Nanobody mutations against a putative liver fatty acid-binding protein

An arginine on one of the target's helices stood out in the starting model, because the nanobody met it both by packing and by hydrogen bonds. The target was putative fatty acid-binding protein 2, liver, from Eleutherozoa. Nothing was measured in a lab: the structures were predicted, and each effect was judged by how the model scored the interface.

Target sequence: MPGAALNGKWVFDHGEGMDAVVKALNVPADKIPQDTNSTVDIKVNGDNITITTSFGGKTAESQMVIGQARAATELSRLSGKDVTGTPSWDGDKLVIQGAGGKGKIIREVVGGKLQVTFQFGDVSGKRIFNKA

Starting nanobody: QLQLVESGGGLVQAGGSLRLSCTASGSTLAMGWFRQGPGKEREFVAVIILFEPAEYYVDSVKGRFTISRDNAKNTLYLQMNSLKSEDTAVYYCAAAGLEGGRLYPYWGKGTRVTVSS

In silico complex, binder last:
Amino acid sequence: MPGAALNGKWVFDHGEGMDAVVKALNVPADKIPQDTNSTVDIKVNGDNITITTSFGGKTAESQMVIGQARAATELSRLSGKDVTGTPSWDGDKLVIQGAGGKGKIIREVVGGKLQVTFQFGDVSGKRIFNKA
Amino acid sequence: QLQLVESGGGLVQAGGSLRLSCTASGSTLAMGWFRQGPGKEREFVAVIILFEPAEYYVDSVKGRFTISRDNAKNTLYLQMNSLKSEDTAVYYCAAAGLEGGRLYPYWGKGTRVTVSS
Repeated sequence: MPGAALNGKWVFDHGEGMDAVVKALNVPADKIPQDTNSTVDIKVNGDNITITTSFGGKTAESQMVIGQARAATELSRLSGKDVTGTPSWDGDKLVIQGAGGKGKIIREVVGGKLQVTFQFGDVSGKRIFNKA
Repeated sequence: QLQLVESGGGLVQAGGSLRLSCTASGSTLAMGWFRQGPGKEREFVAVIILFEPAEYYVDSVKGRFTISRDNAKNTLYLQMNSLKSEDTAVYYCAAAGLEGGRLYPYWGKGTRVTVSS
């Protein structure tokens, strides 16, 4: 069953590659809090996937079906326009490819941790979560 | 080249409110506001990190200013409430934008906010 390891609740640990963004804008490091309350709850039922994210006291739910394009909120934020994304399995990785090559989000488990990778142009970042 | 266009500055009485807007012409990974008061260095005000809905503020504006964004319009907002004379500054929109696959800082021309006592 592809993506079975994704199932469960995950608690944010740290990000990688996010420094380039704050460095580009010269945001003071002490203004970027170390503590986040981010969680991700993933439910994989065959090709039906529900992802519930909690961030800063706000919760969002995303339901998706492998192979079916749907609104991709994260890719729309990055693009500055409405973008659809098509979820697919790459082995055990859940991949959401934005229409027209407008970015990609990859969710996978590596070493018992959830890694969420976003790619947009040549820039990428990664968010790492521990199993709750 | 990414363009940032600010609006919404003006003269306001202390305790009043203003809403600044900034429209970007392309893709960004973060957008924010900086300001430069008379005789001061440009300072950070607020930022949104766009690959996650994270918002950060300088301590002096917390609880008074709210940064937000309309994704479909690629427009950043700064709602400024309970304005004080020390908030008087030129406010600059800034973005970490992609050009040729690389990340660069981009700045608007600025919009002036004057808070009178």

Numbering ran sequentially along each chain, with no antibody scheme. The arginine was target R77, touched by binder L50, R69 and N71. The target also offered a hydrophobic helical surface (M18, V21, A24, L25), a loop (V27 to P33) and strands carrying F118, F120, V123 and R127. Each round made one mutation in the template, meaning the best nanobody so far.

Round 1 changed S to K at position 27, in CDR1, and the variant ranked lower than the template. The serine had rested against target F120, whereas the lysine variant could not be placed reliably on the target. A long, charged side chain may have been a poor neighbour for that ring.

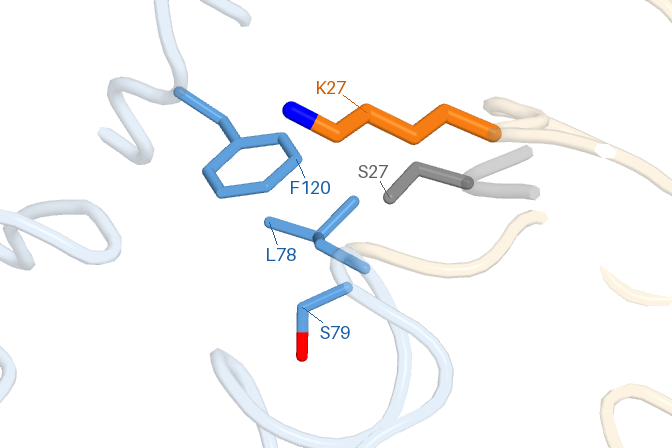
S to K at position 27 near target L78, S79 and F120, with the old side chain gray, the new one orange and target residues blue. These views use one predicted model apiece and draw its polar contacts as dashes; the text follows the consensus of the predictions, so the two can differ.

Round 2, A to L at position 94 at the base of CDR3, scored below the template. The alanine had only grazed target L25, and with leucine the model found no dependable arrangement of the complex. There was possibly too little room for a larger side chain, so alanine stayed.

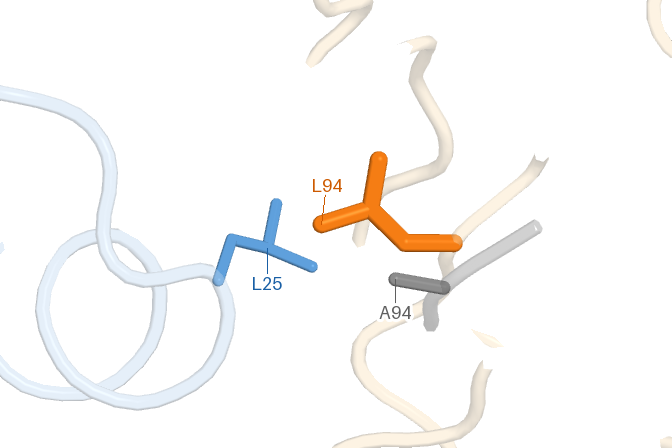
A to L at position 94, beside target L25.

In round 3 the mutation was I to Y at position 49, in CDR2, and predicted affinity rose sharply. The isoleucine had hardly reached target V22. The tyrosine packed against target M18, V21, I32 and P33 and hydrogen-bonded to the backbone of K31, apparently bridging the helix and the loop. Binder Y56 and Y57 added hydrogen bonds to that loop and binder L50 gained packing with target R77, while binder S27 and L29 lost touch with target F120 and V123, respectively. This variant became the template.

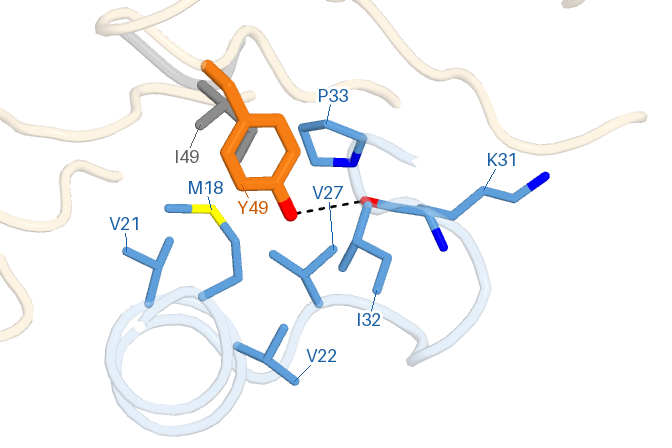
I to Y at position 49, among target M18, V21, V22, K31, I32 and P33.

Round 4 tried L to M at position 50, also in CDR2, and predicted affinity decreased. Both residues lay against target R77 and made a backbone hydrogen bond to it. Methionine also reached target L78, and binder S27 gained a hydrogen bond to the backbone of target S79. These added contacts did not explain the decline, and the template was unchanged.

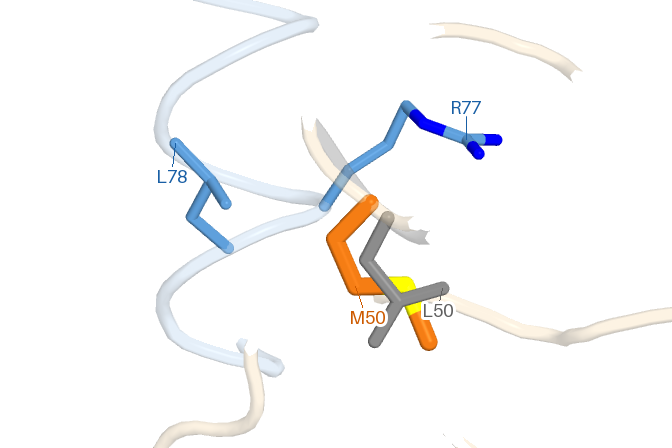
L to M at position 50, with target R77 and L78.

With L to I at position 98, in CDR3, round 5 scored above the template. Either isomer packed against target F120 and V123, so the contacts gave no clear reason. Isoleucine branches closer to the backbone and may have fitted this hydrophobic patch more snugly. I98 was carried forward alongside Y49.

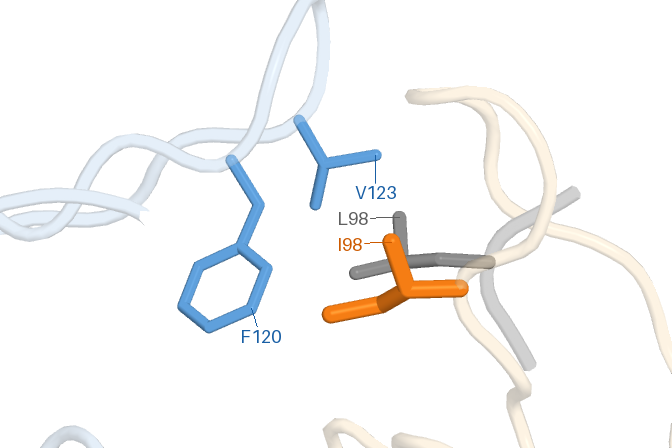
L to I at position 98, next to target F120 and V123.

Round 6 changed Y to V at position 49 and ranked far lower. Valine held no lasting contact with the target, giving up the tyrosine's packing and its hydrogen bond to target K31. Binder Y56 also lost its hydrogen bonds to the backbone of target I32 and Q34. New contacts, including a salt bridge from binder E55 to target K58, did not compensate. Valine was probably too short to span the gap, and tyrosine stayed.

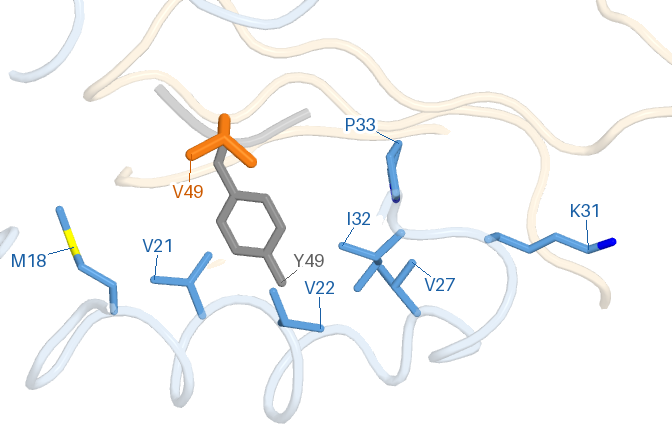
Y to V at position 49, among target M18, V21, K31, I32 and P33.

In round 7, A to G at position 96 in CDR3 made predicted affinity fall steeply. The alanine's methyl group had sat against target V21 and L25, and without it the model gave no trustworthy placement. Lost hydrophobic contact and a more flexible backbone were both plausible causes. The mutation was dropped.

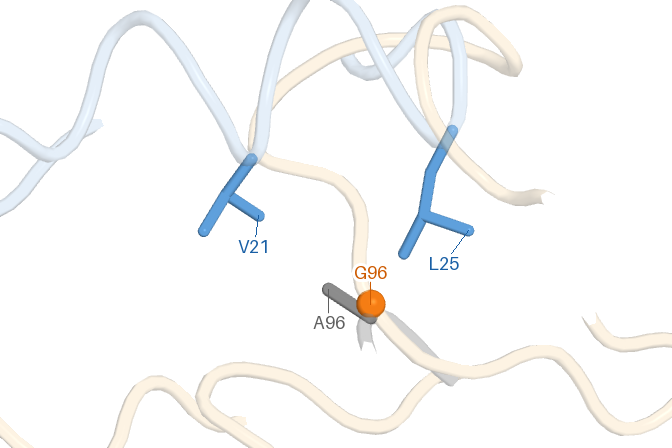
A to G at position 96, with the variant laid onto the earlier design's pose near target V21 and L25.

Round 8, Y to R at position 56 just after CDR2, scored about level with the template. Arginine still lay against target K31 and P33, but lacked the tyrosine's packing with I32 and its hydrogen bonds to the I32 and Q34 backbone. Binder A54 picked up target P33, while binder Y49, L50 and F51 lost some packing. The hydrogen bonds from position 56 therefore seemed dispensable, though the template kept its tyrosine.

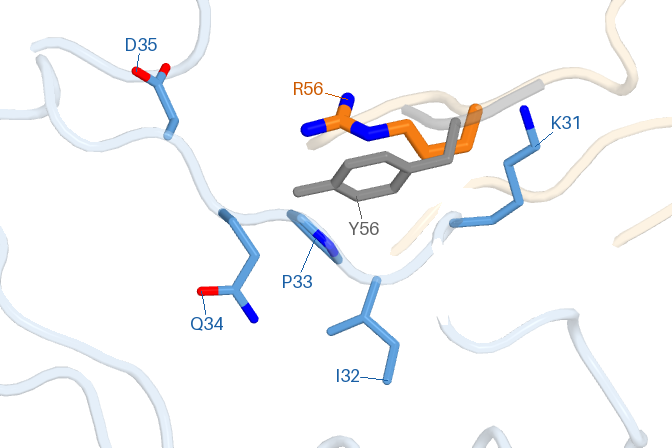
Y to R at position 56, along target K31, I32, P33, Q34 and D35.

Round 9 changed Y to I at position 49, restoring the starting residue, and was far inferior by the score. In place of the tyrosine's broad packing and hydrogen bond, isoleucine merely brushed target M18 and V21. Binder Y56 lost its bond to target I32, and binder F51 shifted from target I105 and V116 to M18. Like valine, isoleucine appeared unable to reach the target loop, and it was not kept.

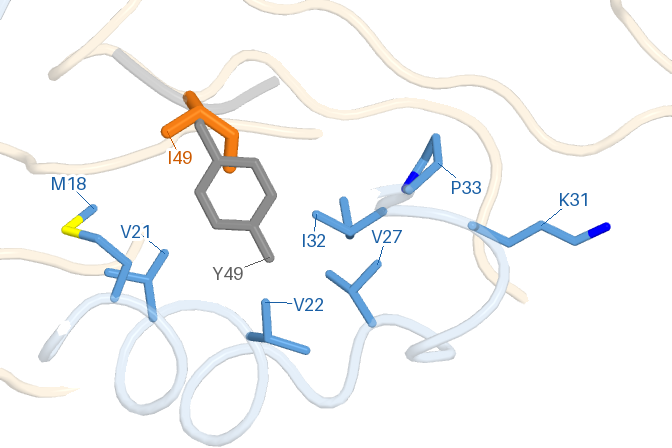
Y to I at position 49, among target M18, V21, K31, I32 and P33.

In round 10, A to G at position 54 in CDR2 left predicted affinity essentially unchanged. The alanine had no consistent target contact in this template, and glycine only skimmed target F55. Binder F51 and P53 lost contacts with target R77, and F51 also left target I105, at no evident cost. This methyl group seemed to matter little, and the template stood.

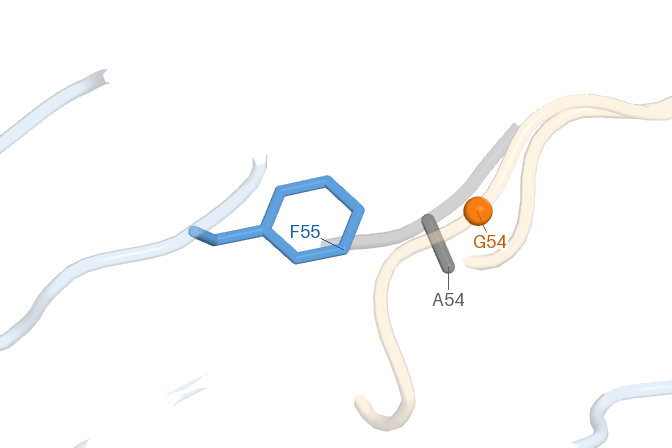
A to G at position 54, near target F55.

Round 11 tried L to I at position 29, in CDR1, and ranked about even with the template. The side chain kept target V21 and F118 and traded M18 for L78. One hydrophobic contact plausibly stood in for another. Leucine was retained.

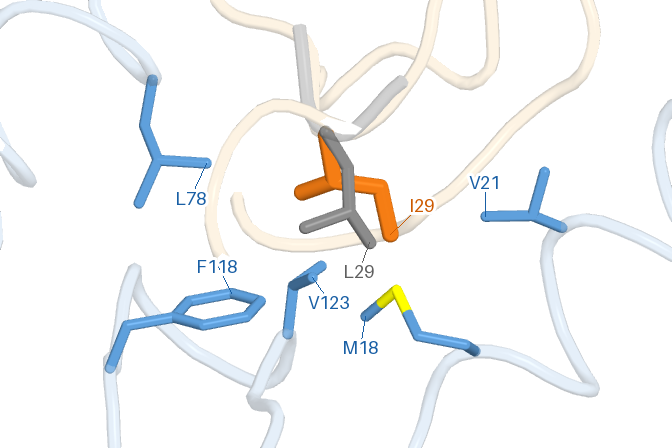
L to I at position 29, with target M18, V21, L78, F118 and V123.

Round 12 changed Y to F at position 49, and predicted affinity decreased greatly. Phenylalanine still touched target M18, V21 and I32, but the hydrogen bond to the K31 backbone disappeared, as did packing with K31 and P33. Binder Y56 again lost its hydrogen bonds to that loop. Because the two residues differ only by a hydroxyl, the result suggested that the ring alone was insufficient and that the hydroxyl secured the loop. Y49 remained.

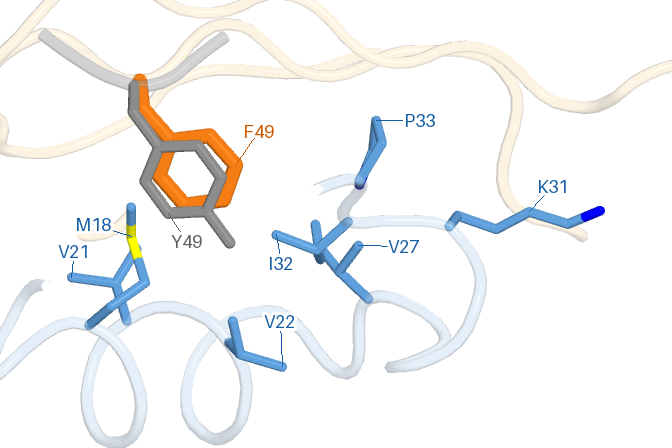
Y to F at position 49, among target M18, V21, K31, I32 and P33.

With P to D at position 105, late in CDR3, round 13 scored far below the template. Proline had rested on target A24, while the aspartate variant yielded no reliable complex and was set aside. A charge beside the hydrophobic helix, or the loss of proline's restraint on the loop, could have been responsible.

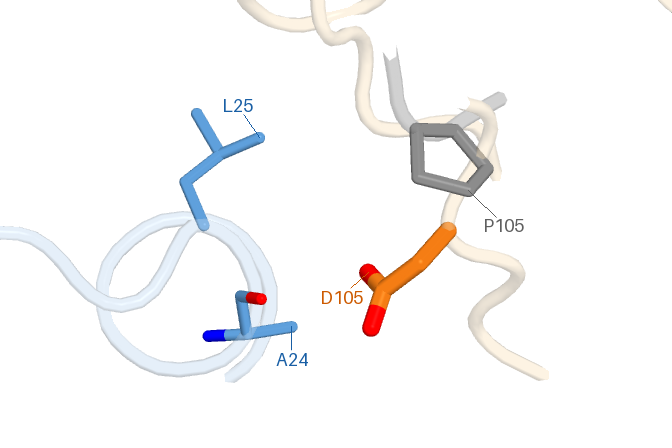
P to D at position 105, beside target A24 and L25.

Round 14 tried L to M at position 50 on the current template, and predicted affinity increased. Methionine kept the packing and backbone hydrogen bond with target R77 and added L78. Elsewhere, binder A54 met target P33, binder A94 met target L25, and binder N71 formed a backbone hydrogen bond with target K81. The same mutation had ranked lower in round 4, when the template differed only in having leucine at position 98. Its effect may have depended on that background, but methionine's own contacts were the same both times and did not explain the reversal. M50 joined the template.

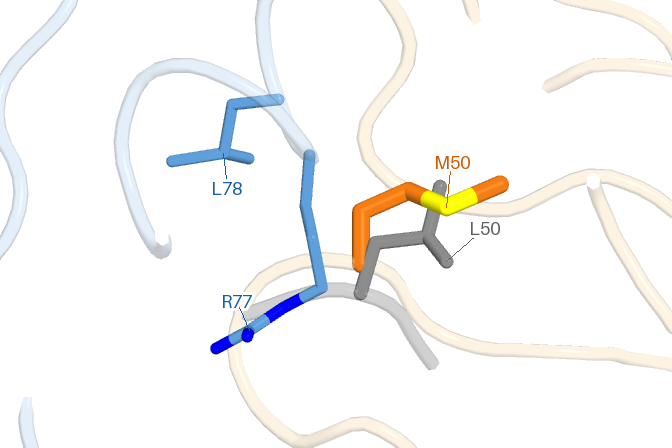
L to M at position 50, with target R77 and L78.

In round 15, A to N at position 30 in CDR1 ranked much lower. The alanine had lain against target V21, and the model could not settle on a placement for the asparagine variant. A larger, polar amide probably suited this close hydrophobic contact poorly, so alanine stayed.

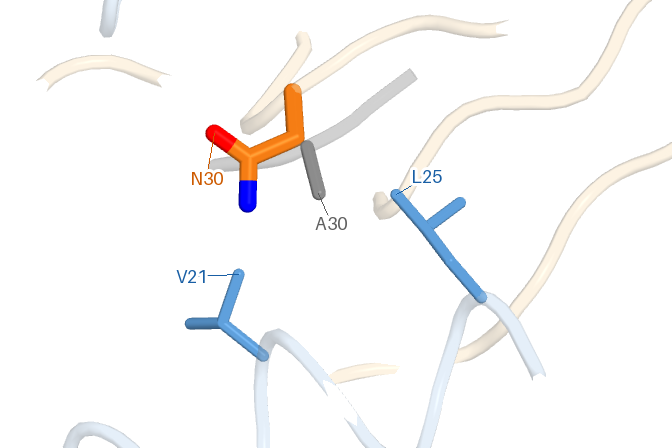
A to N at position 30, near target V21 and L25.

Round 16 changed A to H at position 96, and predicted affinity fell a long way. Alanine had fitted against target V21 and L25, but histidine left the complex too uncertain to read contacts from. Taken with the glycine result, this pointed to a space about the size of a methyl group. The template kept A96.

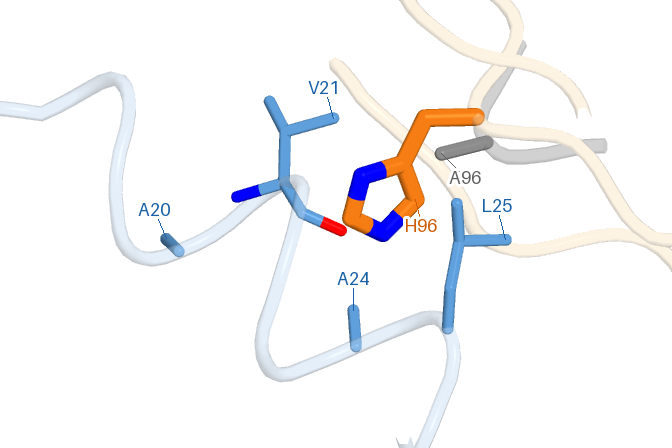
A to H at position 96, facing target A20, V21, A24 and L25.

Round 17, F to H at position 51 in CDR2, was inferior by the score. Histidine preserved the backbone hydrogen bond to target R77 and the packing with F118 and R127, but lost I105, V116 and T117. The smaller, more polar ring likely covered these strands less well, and phenylalanine was retained.

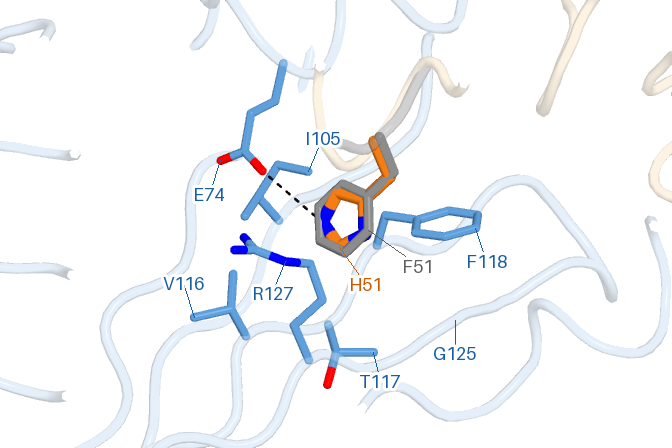
F to H at position 51, with target I105, V116, T117, F118 and R127.

The best design overall was the template from round 14, carrying I to Y at position 49, L to M at position 50 and L to I at position 98. It ranked far higher than the starting nanobody, and its interface was predicted with confidence.

Final nanobody: QLQLVESGGGLVQAGGSLRLSCTASGSTLAMGWFRQGPGKEREFVAVIYMFEPAEYYVDSVKGRFTISRDNAKNTLYLQMNSLKSEDTAVYYCAAAGIEGGRLYPYWGKGTRVTVSS

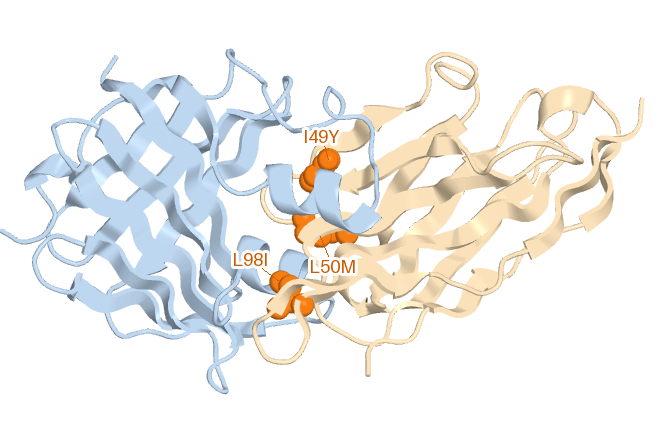
The whole final complex, with the target pale blue, the binder pale orange and the side chains that differ from the start as orange spheres.

Above all, the predictions favored tyrosine at binder position 49, with its ring against target M18, V21 and I32 and a hydrogen bond to the K31 backbone. On the target's strands they favored hydrophobic side chains: phenylalanine at binder position 51, and isoleucine at 98 against target F120 and V123. Methionine at binder position 50, beside target R77 and L78, was preferred only once I98 was present. Along the target helix bearing V21, A24 and L25, they favored compact nonpolar residues, namely binder A30, A94, A96 and P105.

The changes to avoid, by these predictions, were shortening binder Y49 or removing its hydroxyl, adding bulk or polarity against that helix, stripping the methyl from A96, and placing lysine at 27 or histidine at 51. Binder positions 29, 54 and 56 each tolerated the one substitution tried, with no gain in predicted affinity.